The target is a bacterial peptidyl-prolyl cis-trans isomerase, an enzyme that speeds rotation about the peptide bond preceding proline. The site spans an exposed stretch of β-sheet, the neighbouring loops and a little helix. The binder was a nanobody, numbered here sequentially along its chain. All structures and effects on binding come from a prediction model's view of the interface, and none was measured.

Target sequence: MGKAIQFEDLRPGNGPTAERGHTVTIRYTGFLNRGDKFQENITATFRLGSREVIPGLAYGVEGMRVGGLRRVRVGPHLAYGAAGVPGLIPPNAVLIFEVELLETEEP

Starting nanobody: QVQLQESGGGLVQAGGSLRLSCKASGITLGINTTTWYRQAPGKERELVALIASSGKTKTVDSVKGRFTISRDNVQNTVYLEMNNLKPEDTAVYYCNAANLRRGLAYWGQGTQVTVSS

Backbone model:
Amino acid sequence: MGKAIQFEDLRPGNGPTAERGHTVTIRYTGFLNRGDKFQENITATFRLGSREVIPGLAYGVEGMRVGGLRRVRVGPHLAYGAAGVPGLIPPNAVLIFEVELLETEEP
Amino acid sequence: QVQLQESGGGLVQAGGSLRLSCKASGITLGINTTTWYRQAPGKERELVALIASSGKTKTVDSVKGRFTISRDNVQNTVYLEMNNLKPEDTAVYYCNAANLRRGLAYWGQGTQVTVSS
């Protein structure tokens, strides 16, 4: 499987572009591959390129524009792997994120 | 065991002030995004303010200039200082801590804020 991450812009946004090193604020909902939400409408602020988020989500946010809404499909290797998150994310789960980019700020 | 405990709510007259606290045990708020949400009866839960691990804050426009979020890393506590309170600020206020690396999000039980006219 060569596709560890796939994404589709549901709304492309028209504001500034998120780049590595920026501090971004997103609002996201996370789904298991079967559609169950494991988190809903959570807002977070983090530096893009840091280890504050799973790699697949960070890759999916890179290149979004403010006001954009992106659907990101993340393979387990770029998410929580074989370990999962007990009680929340099964082992080897593929995850779907719907991510809205609310803000990006240069360092 | 992770717990977030909100406190500082209560009944206050319009124009008054309250300071909400979200004290954490079992997690470190300084390495998470900590967010205050509120929910009034019959309405959706809405974001009020957040503080990032870096210390960067955001506050929604409807409370900007009146509410300030801050963090005390020694006490592992996040505060929401609310000034010039209005009846429309009446809601249950919830603390949320989100760690996108660990796949964990925790919610407190909420603290009621009631602003009388």

Each variant was made from, and compared with, the best design up to that point, called the parent sequence.

## Variant 1: Asn96 to Trp

Asn96, at the base of the binder's CDR3, only grazed the target's Ile42. With Trp there, predicted binding was about as strong as in the parent sequence, which was kept. The indole packed against Ile42, but binder Lys56 lost target Thr23, and binder Leu100 lost target Tyr28 and Ala44. Gain and losses may have cancelled.

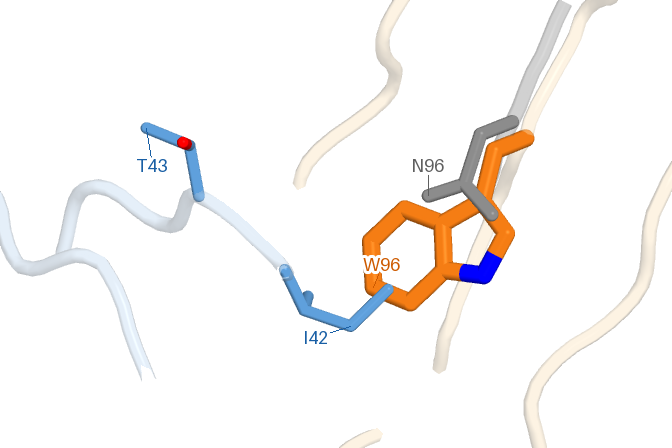
Asn96 to Trp beside target Ile42 and Thr43, with the old side chain gray, the new one orange and the target's residues blue. These views use one predicted model apiece and draw its polar contacts as dashes; the discussion ignores those that don't recur across predictions.

## Variant 2: Arg101 to Val, Arg102 to Thr, Ala105 to Gly

In CDR3, Arg101 lay against the target's Arg51, Glu52 and Val53, pairing backbones with Glu52. Arg102 brushed target Tyr80 and Val85, and Ala105 brushed Gln39. Together the changes were predicted to hinder binding, and they were dropped. No reliable pose emerged. Arg101 had the most contact to lose, but the effects could not be separated.

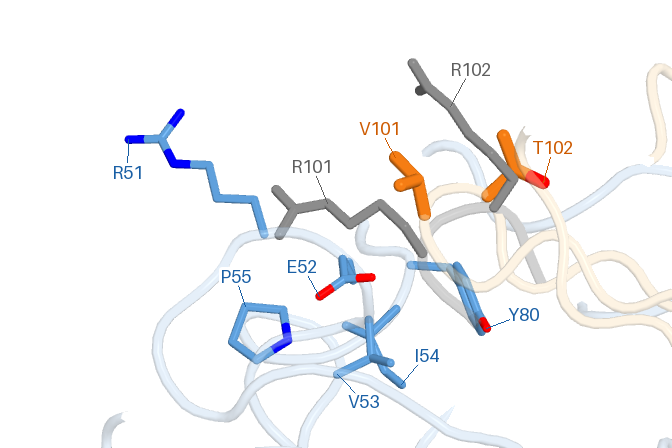
Arg101 to Val and Arg102 to Thr, with target Arg51 through Pro55 and Tyr80.

## Variant 3: Arg102 to Trp

This time Arg102, at the fringe of the target's Tyr80 and Val85, was changed alone. The computed verdict was weaker binding, and the parent sequence stayed. The model could not place the binder confidently. Such light contacts explain little, though a rigid indole may be hard to accommodate in this loop.

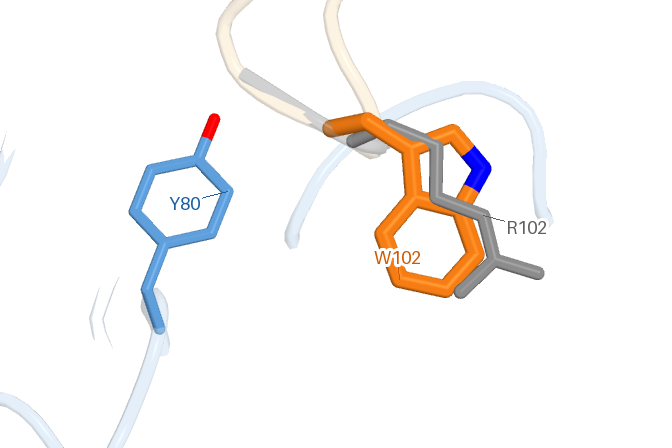
Arg102 to Trp near target Tyr80.

## Variant 4: Lys56 to Tyr

Lys56 in CDR2 rested on the target's Thr23 and formed a salt bridge with Glu105. Modelling suggested that with Tyr the binder lost affinity, so Lys was kept. There was no dependable pose to inspect, but a neutral ring cannot replace the charge pairing, which probably mattered at this acidic edge of the sheet.

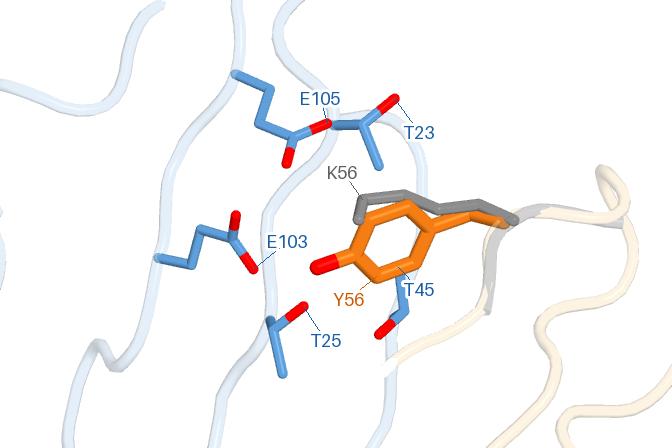
Lys56 to Tyr, laid onto the parent's pose, with target Thr23, Glu103 and Glu105.

## Variant 5: Lys58 to Tyr

Nearby in CDR2, Lys58 lay on the target's Thr25 and formed a salt bridge with Glu103. In the Tyr variant, predicted binding was stronger, and it became the parent sequence. The ring covered target Thr25, Leu102 and Glu103. Binder Arg45 also gained a backbone hydrogen bond with target Asn41, and binder Leu50 reached target Ala44. Broader packing apparently outweighed the lost salt bridge.

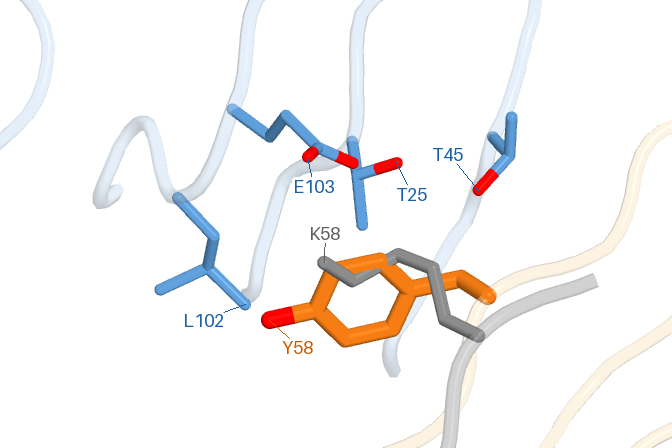
Lys58 to Tyr with target Thr25, Thr45, Leu102 and Glu103.

## Variant 6: Thr35 to Leu, Tyr58 to His, Arg101 to Val

Thr35 in CDR1 hardly reached the target's Thr43, and Tyr58 made the packing just described. Arg101 hydrogen-bonded to the backbone of target Arg51 and Glu52 and lay on Val53. The combination was predicted to hinder binding severely and was discarded. No credible pose remained. Val101 had appeared in a weaker variant before, but again it had company.

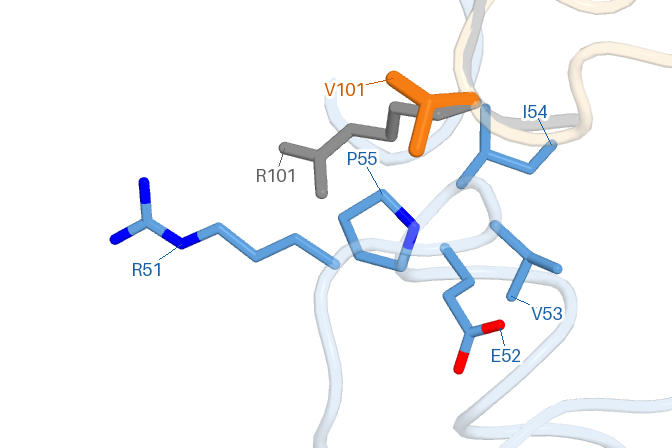
Arg101 to Val, laid onto the parent's pose, with target Arg51 through Pro55.

## Variant 7: Arg101 to Ser

Here Arg101 alone was changed, which removed a positive charge close to the target's Arg51 and shortened the side chain lying on Val53. Computed binding worsened sharply, and Arg stayed. The binder had no settled pose. The long side chain's packing and hydrogen bonding were probably worth more than any relief from charge repulsion.

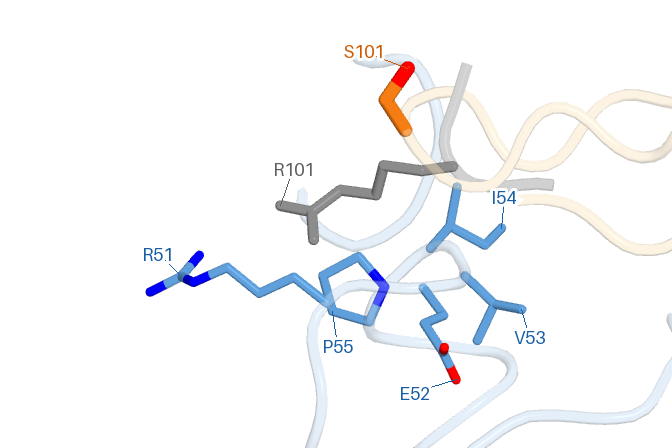
Arg101 to Ser beside the target's Arg51 through Pro55.

## Variant 8: Thr57 to Ile, Ala98 to Val, Arg102 to Glu

Neither Thr57 in CDR2 nor Ala98 in CDR3 had a lasting target contact, and Arg102 only skimmed the target's Tyr80 and Val85. Modelling suggested that the binder gained affinity, and all three changes were carried forward.

Val98 now packed on target Ile42, while Ile57 made no steady contact and Glu102 remained peripheral. Binder Thr33, Ala52 and Leu100 picked up packing on target Ala44, Thr45 and Phe46, respectively, although Arg101 lost its hydrogen bond to target Arg51. The hydrophobic pairing of Val with Ile is an attractive explanation, but it was never tested alone.

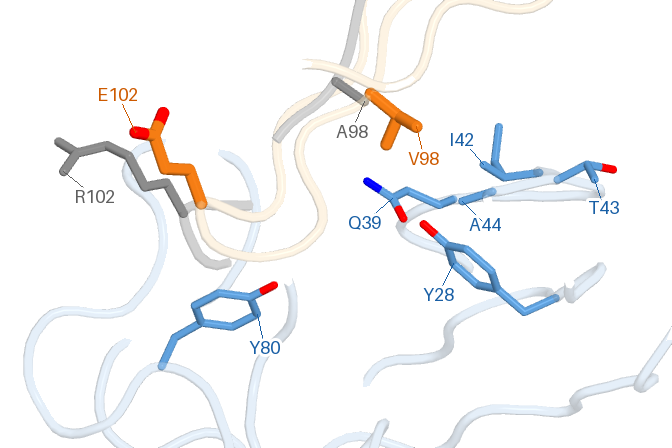
Ala98 to Val and Arg102 to Glu, with target residues including Ile42, Ala44 and Tyr80.

## Variant 9: Tyr58 to Thr, Leu104 to Gln

Tyr58 covered the target's Thr25, Leu102 and Glu103, whereas Leu104 in CDR3 just reached Gln39 and Val85. The variant's predicted binding was stronger, making it the new parent sequence.

Both new side chains touched the target only lightly. However, binder Lys56 gained packing on target Thr23 and a salt bridge to Glu103, and binder Leu100 paired backbones with target Ile54. Removing the ring may have opened Glu103 to Lys56, though neither change can be credited individually.

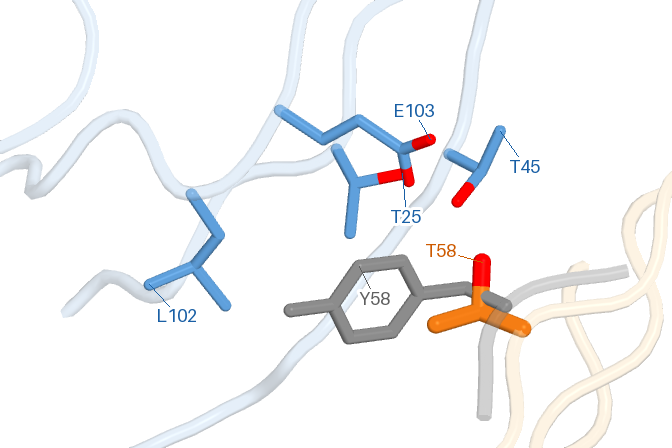
Tyr58 to Thr with target Thr25, Thr45, Leu102 and Glu103.

## Variant 10: Leu100 to Phe

Leu100 in CDR3 sat among the target's Tyr28, Ala44, Phe46 and Val53, its backbone hydrogen-bonded to Ile54 and Tyr80. Phe was predicted to hinder binding greatly and was not adopted. The model found no convincing pose. Phe is also hydrophobic, so the pocket presumably selects for size and shape as well.

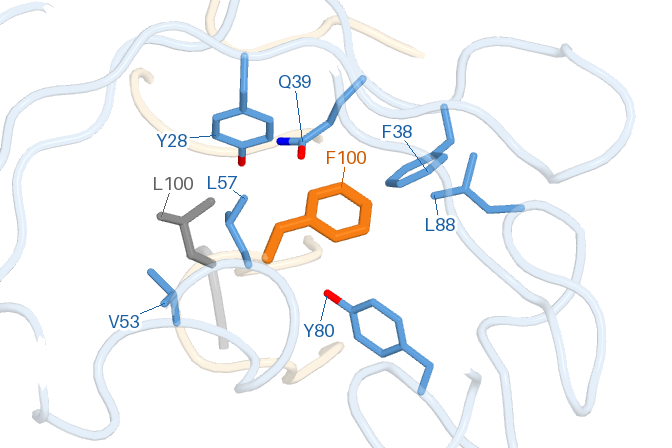
Leu100 to Phe among target residues including Tyr28, Val53, Leu57 and Tyr80.

## Variant 11: Arg101 to Val, Gln104 to Thr, Ala105 to Glu

Arg101 lay along the target's Glu52 and Val53, Gln104 grazed Gln39 and Val85, and Ala105 packed on Gln39. The computed verdict was much weaker binding, so the parent sequence stood. No pose could be trusted. Losing Arg101 might suffice, given the Ser result, but the other changes could have contributed.

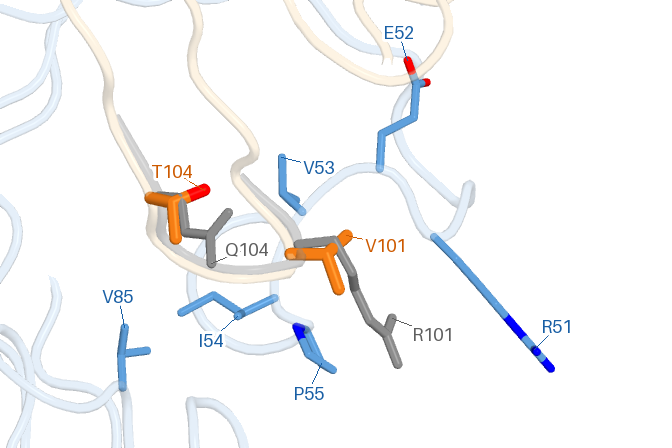
Arg101 to Val and Gln104 to Thr, with target Arg51 through Pro55 and Val85.

## Variant 12: Asn32 to Arg

Asn32 in CDR1 had no persistent contact with the target. Modelling suggested that with Arg the binder gained affinity, and the change was kept. Arg32 made no steady contact either. Over in CDR3, Gln104 gained a hydrogen bond to the backbone of target Pro86, while Gly103 lost its bond to target Tyr80. The effect was presumably indirect, and the contacts do not say how it arose.

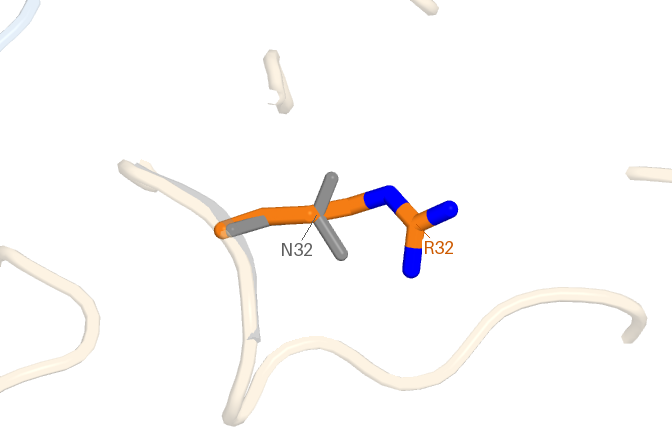
Asn32 to Arg, with no target residue near enough to be drawn.

## Variant 13: Gln104 to Leu

Gln104 now packed on the target's Val85 and Leu88 as well as bonding to Pro86. With the original Leu restored, predicted binding was weaker, so Gln remained. Leu kept the packing, and binder Gly103 regained target Tyr80, but the Pro86 bond was gone. This suggests that the amide earned its place by satisfying a backbone group in an otherwise greasy loop.

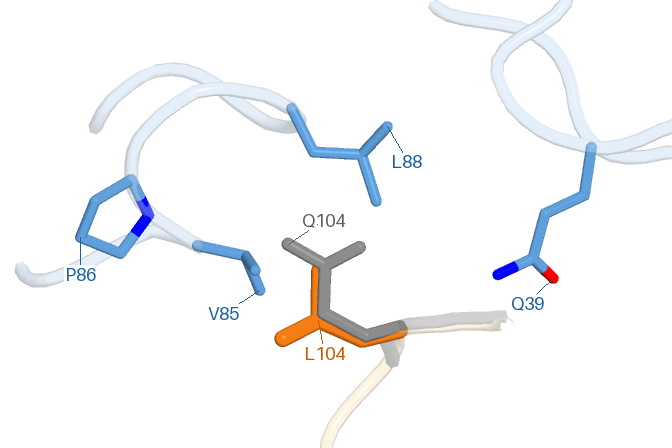
Gln104 to Leu with target Gln39, Val85, Pro86 and Leu88.

## Variant 14: Ser53 to His, Leu100 to Asn, Gly103 to Phe

Ser53 in CDR2 hydrogen-bonded to the target's Glu52. Leu100 filled its pocket, now also reaching target Leu57, and the backbone of Gly103 bonded to target Gln39. These changes were predicted to hinder binding badly, and none was retained. The binder could not be positioned reliably. A polar amide in the hydrophobic pocket is one suspect, but each change disturbed a contact position.

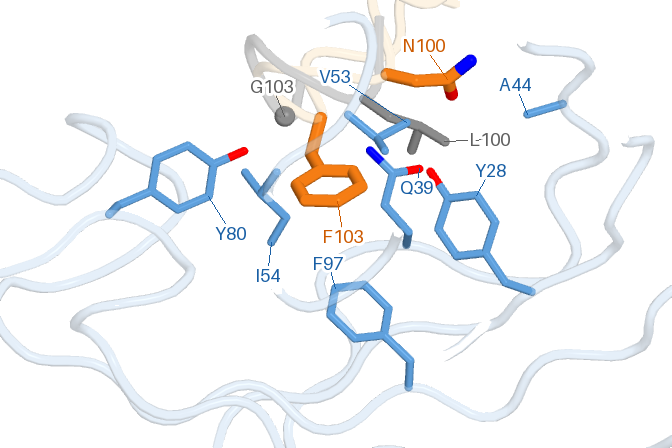
Leu100 to Asn and Gly103 to Phe, with target residues including Tyr28, Gln39, Val53 and Tyr80.

## Variant 15: Asn96 to Thr, Gln104 to Phe

Asn96 still only brushed the target's Ile42, while Gln104 engaged Val85, Pro86 and Leu88. Computed binding worsened markedly, and the pair was set aside.

Thr96 made no steady contact. Phe104 packed on Val85 and Leu88 but, like Leu, could not bond to Pro86. New backbone bonds from binder Leu100 to target Glu52 and from binder Gly103 to target Tyr80 evidently did not compensate. The missing amide may explain part of the drop, with ring bulk or Thr96 adding to it.

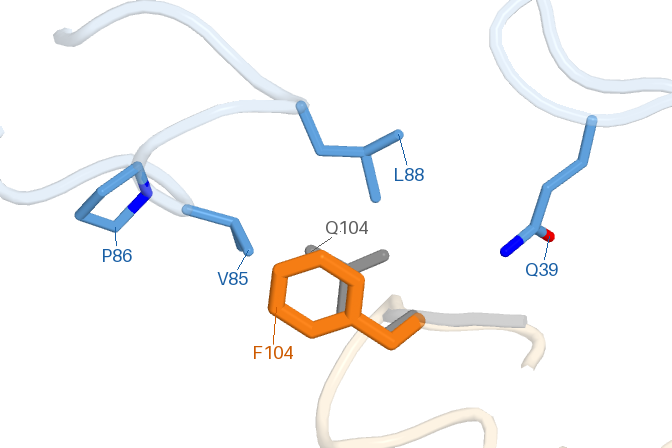
Gln104 to Phe with target Gln39, Val85, Pro86 and Leu88.

## Variant 16: Leu100 to Lys

Leu100 was enclosed by the target's Tyr28, Ala44, Phe46, Val53 and Leu57. Modelling suggested that with Lys the binder lost a great deal of affinity, and Leu was retained. No well-defined pose resulted. Burying a charge among uncharged side chains would probably cost more than the Lys methylenes could recover.

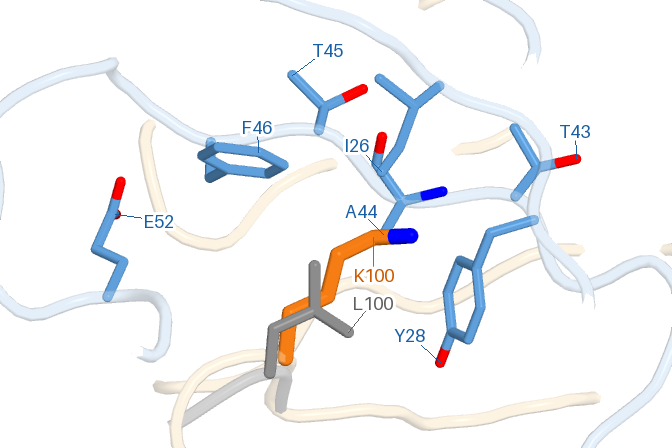
Leu100 to Lys, laid onto the parent's pose, with target residues including Tyr28, Ala44 and Phe46.

## Variant 17: Ala52 to Leu

Ala52 in CDR2 packed against the target's Thr45. In the Leu variant, predicted binding was far weaker, and the parent sequence was unchanged. The placement became uncertain. Where a methyl group already meets the sheet, a larger side chain probably holds the surfaces apart.

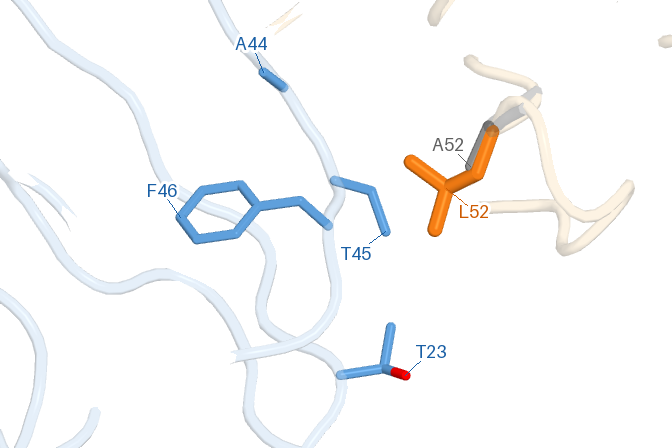
Ala52 to Leu, laid onto the parent's pose, with target Thr23, Ala44, Thr45 and Phe46.

## Variant 18: Leu100 to Ser

This change put a small polar residue where Leu100 met the target's Tyr28, Phe46 and their hydrophobic neighbours. It was predicted to hinder binding heavily and was dropped. Again there was no reliable pose. Ser could in principle make the same backbone bonds, so the likely problem was an unfilled pocket.

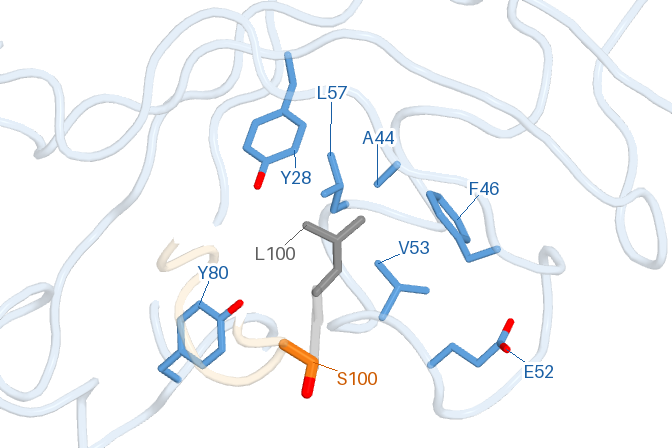
Leu100 to Ser, laid onto the parent's pose, with target residues including Tyr28, Phe46, Val53 and Leu57.

## Variant 19: Gly103 to Arg

Gly103 in CDR3 contacted the target's Gln39 through a backbone hydrogen bond. With Arg, computed binding worsened greatly, so Gly stayed. The model settled on no pose. The loop may need glycine's conformational freedom, or may lack room for a large side chain, and either would also fit the variant containing Phe103.

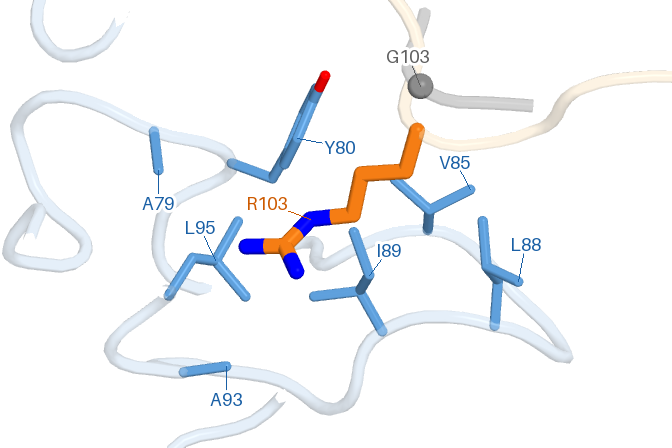
Gly103 to Arg with target residues including Tyr80, Val85 and Leu88.

## What this target wants from a binder

The best design was variant 12, which had a confidently modelled interface and far better predicted binding than the starting nanobody. It carried Asn32 to Arg, Thr57 to Ile, Lys58 to Thr, Ala98 to Val, Arg102 to Glu and Leu104 to Gln.

Final nanobody: QVQLQESGGGLVQAGGSLRLSCKASGITLGIRTTTWYRQAPGKERELVALIASSGKITTVDSVKGRFTISRDNVQNTVYLEMNNLKPEDTAVYYCNAVNLREGQAYWGQGTQVTVSS

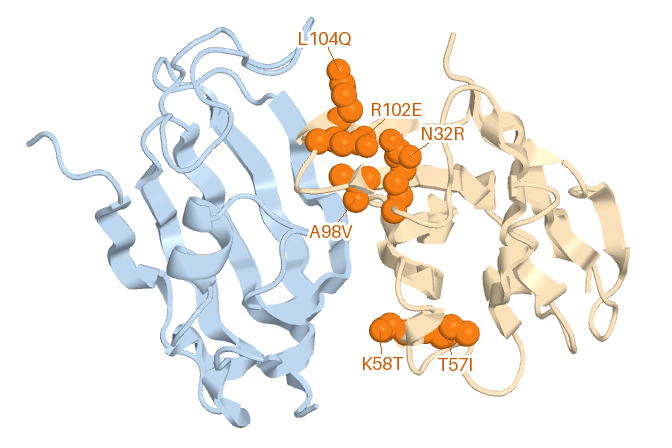
The whole final complex, with the target pale blue, the binder pale orange and the side chains that differ from the start as orange spheres.

The predictions favor a binder anchored by CDR3. They call for Leu at position 100, in the target pocket formed by Tyr28, Ala44, Phe46, Val53 and Leu57, and for Arg at 101, along target Glu52 and Val53 despite the nearby Arg51. They prefer Gly at 103, and a Gln at 104 that can both pack on the target's Val85 and Leu88 and bond to Pro86. Val98 against target Ile42 is plausible but was not isolated.

Across the sheet, they favor a small residue at binder position 52 against target Thr45, and Lys56 facing target Glu103 and Glu105. Position 58 accepted quite different side chains, and Arg32 helped without steady contact. Binder Tyr37 and Arg45 in the framework, and Thr33 in CDR1, bonded to the target's backbone but were never varied.

The changes to avoid, on these predictions, are aromatic, charged or small polar residues at 100, a short side chain at 101, bulk at 52 or 103, Trp at 102, and an aromatic ring or purely hydrophobic side chain in place of the charge at 56 or the amide at 104, respectively.